The target was the heme-degrading monooxygenase HmoA from Bacteroidota.

Target sequence: MKMITLWCMLLFGSSSLPEKYVVEIIRYKVPADQQKDFEAAYAEGGKSLKASPYCLHYEVIHGIEEPEKYIVRIHWTSKEDHEKLFRQSAAFRSFFKEVRPFFDNIEEMKHYDQTSISWTK

Starting antibody Fv, numbered sequentially along each chain: VH: QVQLQQSGPRLVRPSQTLSLTCAISGDSITNPRLRISWIRQSPSRGLEWLGRTYYLSEWKNDYAVSVKSRITVNPDTSRNQFTLQLNSVTPEDTALYYCARFTWRYSRFDIWGQGTLVTVSS VL: QSALTQPASVSGSPGQSITISCTGTSSDGGELIGVSWYQQHPDKAPKVLLYEVNKRASGVSSRFSGSKSGNTASLTISGLQAEDQADYHCSSELDSNTNVFGGGTKLTVL

All structures, and the effect of every replacement, were predicted by computation rather than measured.

## Heavy R105S

Heavy R105, in CDR-H3, lay against target Q34 and hydrogen-bonded to it, while its backbone bonded to target D104. Under R105S, the predicted affinity of this binder hardly moved, and the starting design remained the baseline. Serine gave up Q34 but kept the backbone bond and added its own hydrogen bond to D104, which also gained a salt bridge from heavy R35. The long side chain seemed dispensable while D104 stayed engaged.

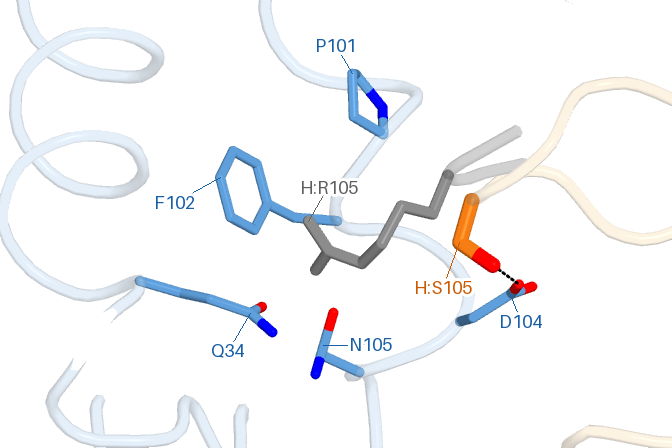
Heavy R105S near target Q34 and D104, with the old side chain gray, the new one orange and target residues blue. Only one of the repeated predictions is pictured each time, with dashes for its possible hydrogen bonds; some don't hold up in repeat predictions, and the text doesn't count them.

## Heavy R105P

Proline next replaced the same arginine, the partner of target Q34 and D104. Under R105P, predicted affinity for the target went down. The ring rested on target P101 and D104, but neither it nor heavy W104 retained a backbone hydrogen bond to D104. Proline lacks an amide hydrogen and restricts loop geometry, which probably explained why it cost more than serine.

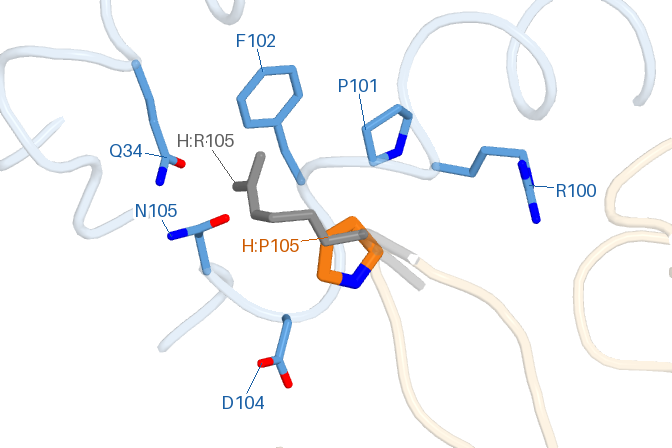
Heavy R105P with target Q34, P101 and D104.

## Light I33E

Light I33, in CDR-L1, nestled against target R93, K97 and R100. Against the target, the I33E variant was predicted to perform worse than the baseline. Glutamate only grazed K97, and the salt bridges from light E31 to K97 and light E52 to R100 disappeared. Although this helical patch was positively charged, the position apparently called for nonpolar contact with the long stems of arginine and lysine.

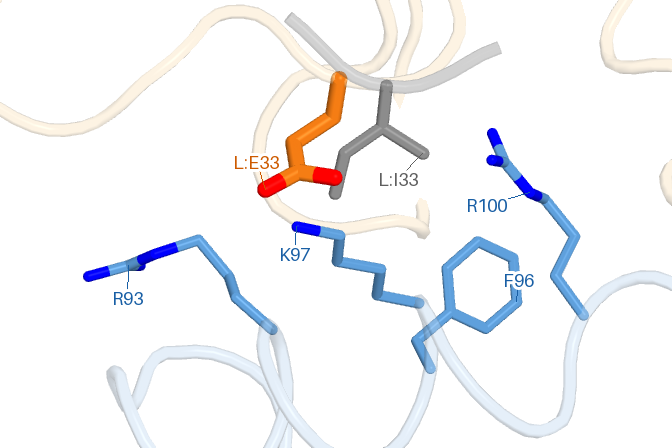
Light I33E with target R93, F96, K97 and R100.

## Heavy T103N

Heavy T103, in CDR-H3, made only marginal contact with target D104. As a result of T103N, modelled affinity decreased. Asparagine was equally peripheral, but neighbouring heavy W104 lost its packing against target R100, and heavy P32 left target E107. The branched threonine may have helped to shape the loop and position the tryptophan.

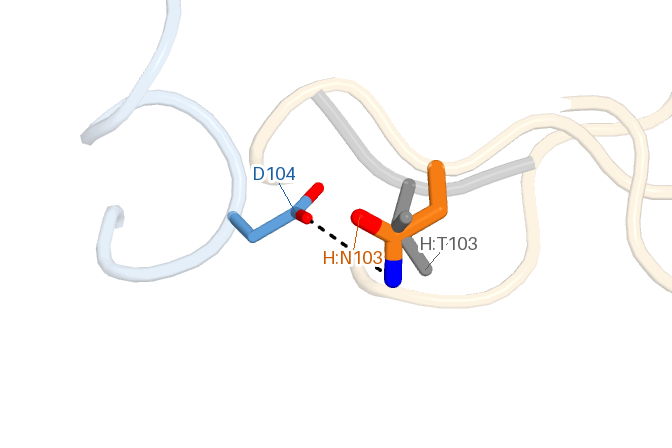
Heavy T103N beside target D104.

## Light N97D

Light N97, in CDR-L3, just reached target R87. Under N97D, the computed affinity of this binder moved upward, and the variant became the baseline. Aspartate formed a salt bridge with R87 while the other contacts stayed as they were. Since asparagine and aspartate are nearly the same shape, the complementary charge was the likely source of the gain.

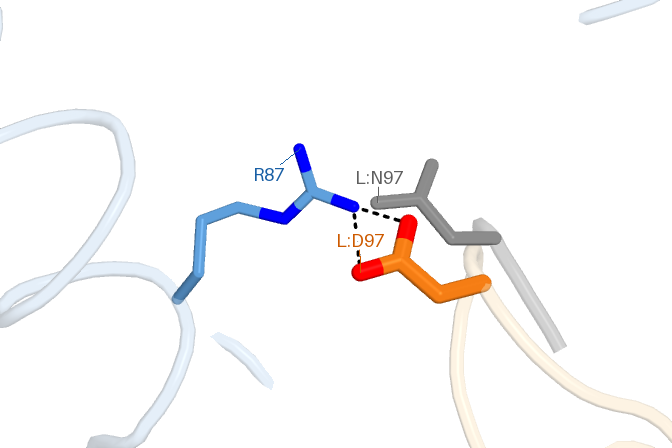
Light N97D beside target R87.

## Light S96N

In the new baseline, light S96 hydrogen-bonded to target R87 and sat against target F96 and F103. Under S96N, predicted affinity for the target held steady, and serine was retained. Asparagine merely brushed target F92 and R93. Light D95 gained a salt bridge to R93, while light E31 and I33 lost contact with that arginine, so gains and losses may have cancelled.

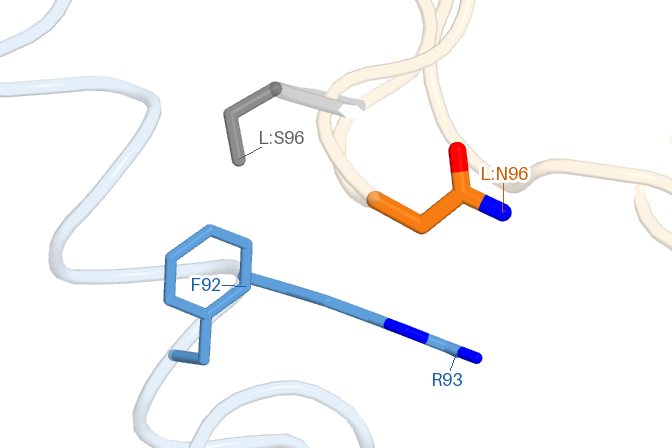
Light S96N near target F92 and R93, with the old binder laid onto the new pose.

## Heavy R33K

Heavy R33, in CDR-H1, leaned on target D104. The R33K variant was predicted to perform on par with the baseline and was not carried forward. Lysine made the same contact, suggesting that either long, positive side chain suited this spot beside the aspartate.

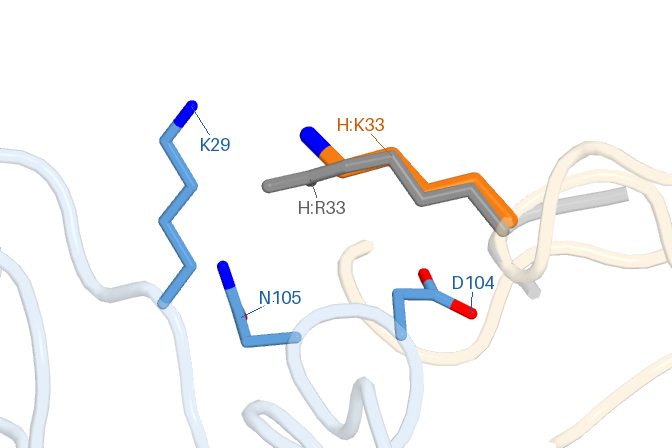
Heavy R33K with target K29, D104 and N105.

## Heavy S57E

Heavy S57, in CDR-H2, touched K110 on a strand of the target. As a result of S57E, predicted affinity increased, and this replacement joined light N97D in the baseline. Glutamate formed a salt bridge with K110 and a hydrogen bond to the backbone of target M109. These presumably outweighed its closeness to the like-charged target E108 and the loss of heavy L56 packing against E108 and M109.

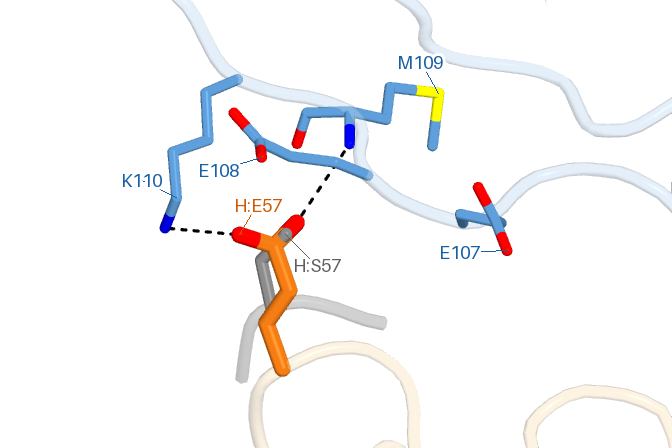
Heavy S57E with target E107, E108, M109 and K110.

## Heavy R105Y

Heavy R105 still lay against target Q34, with its backbone bonded to target D104. Under R105Y, the predicted affinity of this binder moved sharply downward. The variant could not be placed reliably on the target, so its contacts offered no explanation. One possibility was that a site accepting flexible arginine or small serine could not fit a rigid aromatic ring without disturbing the backbone.

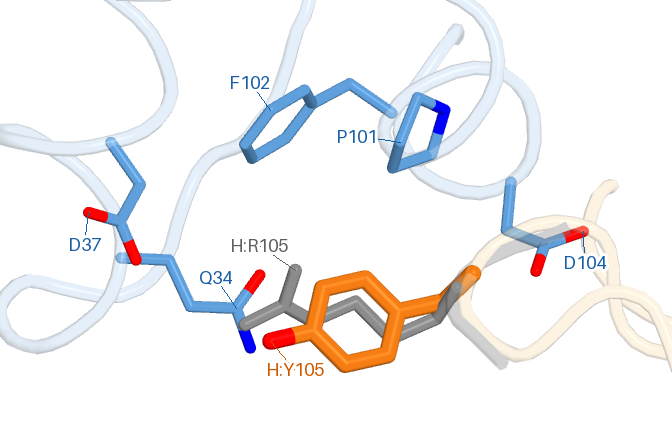
Heavy R105Y laid onto the earlier design's pose, near target Q34, D37 and D104.

## Light G34Y

Light G34, in CDR-L1, sat at the very edge of contact with target R100. Under G34Y, computed affinity for the target went down steeply. Tyrosine packed against R100, but light E31 lost its bonds to target R93 and K97, and light I33 came away from target F96. The added bulk probably displaced the surrounding loop.

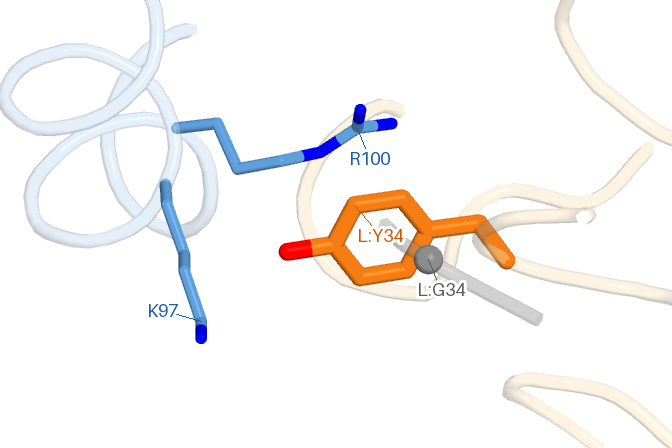
Light G34Y with target K97 and R100.

## Light G34M

Methionine, slimmer and more flexible than tyrosine, then replaced the same glycine near target R100. The G34M variant was predicted to perform far worse than the baseline. Methionine also reached R100, but that arginine lost its packing with light I33 and its salt bridge with light E52. The backbone bond from light E31 to target R93 vanished again. Both variants suggested that the loop needed the small size or backbone freedom of glycine.

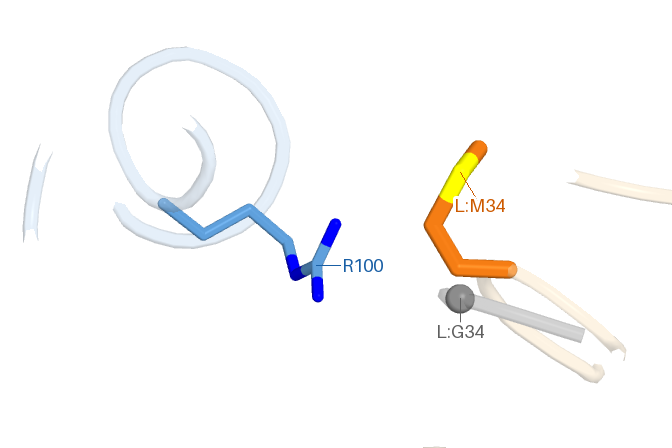
Light G34M beside target R100.

## Heavy W104Y

Heavy W104, in CDR-H3, spread across target F96, R100, P101, F103 and D104. With W104Y, expected affinity held, and the baseline kept tryptophan. Tyrosine no longer reached F96 or P101 but preserved the remaining packing and the backbone hydrogen bond to D104. A smaller aromatic ring appeared sufficient for the core of this contact.

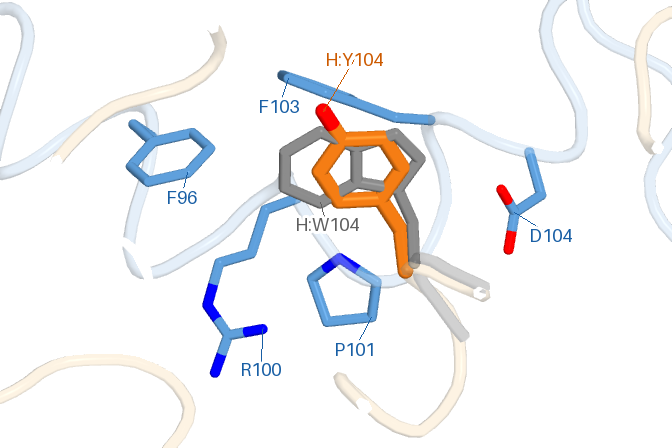
Heavy W104Y with target F96, R100, P101, F103 and D104.

## Light E93F

Light E93, in CDR-L3, rested against target F96 and R100 and formed a salt bridge with the latter. Under E93F, the predicted affinity of this binder moved upward, and the variant became the baseline. Phenylalanine kept only the F96 contact. Light D97 took over from light S96 in touching F96, and light D28 paired with target R93, while heavy E57 lost its bond to target M109 and its packing against target K110. An aromatic partner probably suited F96 better than a carboxylate did, especially as light E52 still paired with R100, though the wider shifts may have contributed.

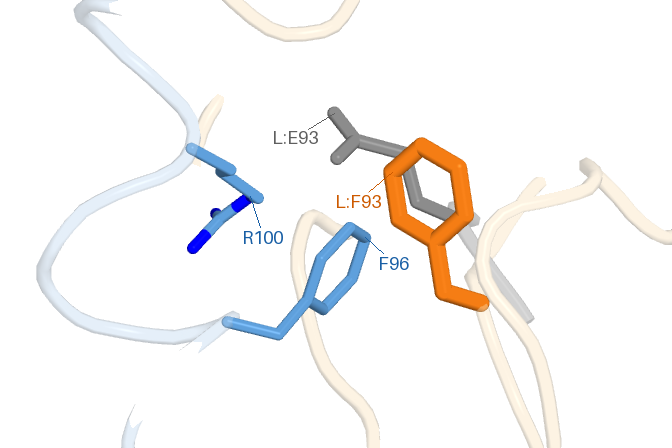
Light E93F with target F96 and R100.

## Light E31Y

Light E31, in CDR-L1, formed a salt bridge with target K97 and bonded through its backbone to target R93. Under E31Y, modelled affinity for the target held steady, and glutamate stayed. Tyrosine lost both interactions and only skimmed R93. The contacts did not explain this tolerance, although polar bonds exposed to water often contribute little.

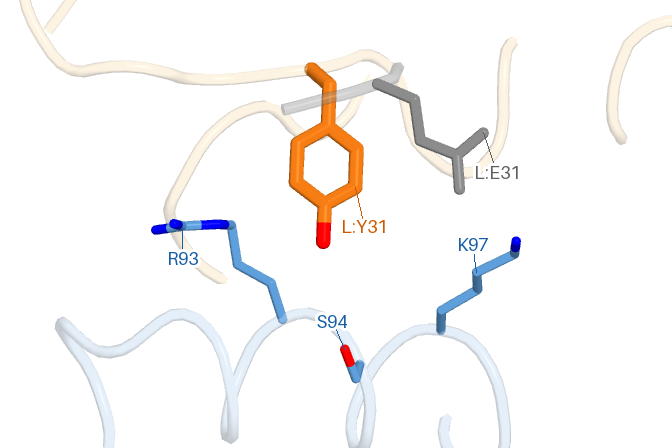
Light E31Y with target R93, S94 and K97.

## Heavy S107G

Heavy S107, in CDR-H3, hydrogen-bonded to target R100. Against the target, the S107G variant was predicted to perform on par with the baseline, which remained unchanged. Glycine lost the bond and scarcely met R100, whose other partners may have made the hydroxyl redundant.

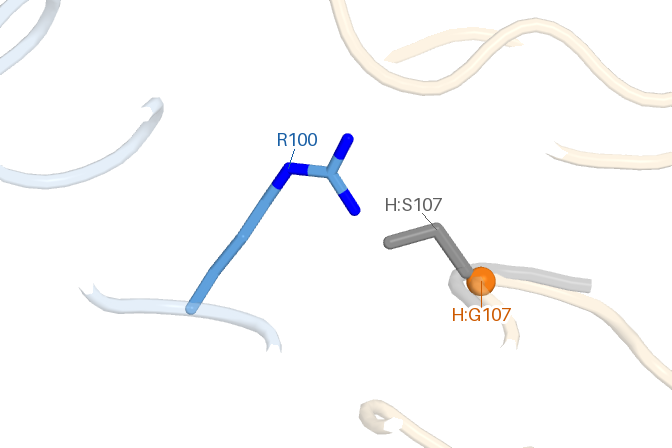
Heavy S107G beside target R100.

## What the predictions favored

The best design combined heavy S57E with light E93F+N97D, and its predicted binding was far better than that of the start.

Final sequence: VH: QVQLQQSGPRLVRPSQTLSLTCAISGDSITNPRLRISWIRQSPSRGLEWLGRTYYLEEWKNDYAVSVKSRITVNPDTSRNQFTLQLNSVTPEDTALYYCARFTWRYSRFDIWGQGTLVTVSS VL: QSALTQPASVSGSPGQSITISCTGTSSDGGELIGVSWYQQHPDKAPKVLLYEVNKRASGVSSRFSGSKSGNTASLTISGLQAEDQADYHCSSFLDSDTNVFGGGTKLTVL

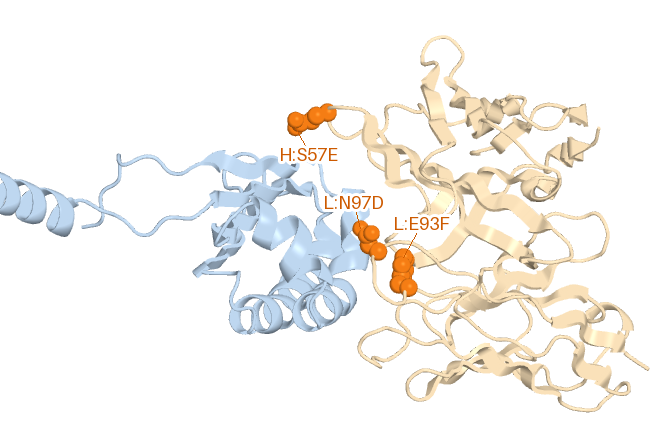
The final complex, with the target pale blue, the binder pale orange and the side chains of heavy S57E and light E93F+N97D as orange spheres.

The modelled interface centred on the target's helical surface from R93 to D104. There the predictions favored an aromatic residue at heavy 104 and either arginine or serine at heavy 105, with both backbones bonded to target D104. They also favored nonpolar side chains over glutamate at light 33 and light 93, against target F96 and the stems of its basic neighbours, while light E52 supplied a countercharge for target R100.

Acidic residues were favored on the flanks, at light 97 near target R87 and heavy 57 near target K110, although neither salt bridge persisted in the final model. Heavy 33 and 107 and light 31 and 96 tolerated the replacements tried.

The predictions argued against proline or tyrosine at heavy 105, asparagine in place of heavy T103, an acid at light 33, and bulk at light 34, where reaching target R100 came at the expense of neighbouring contacts.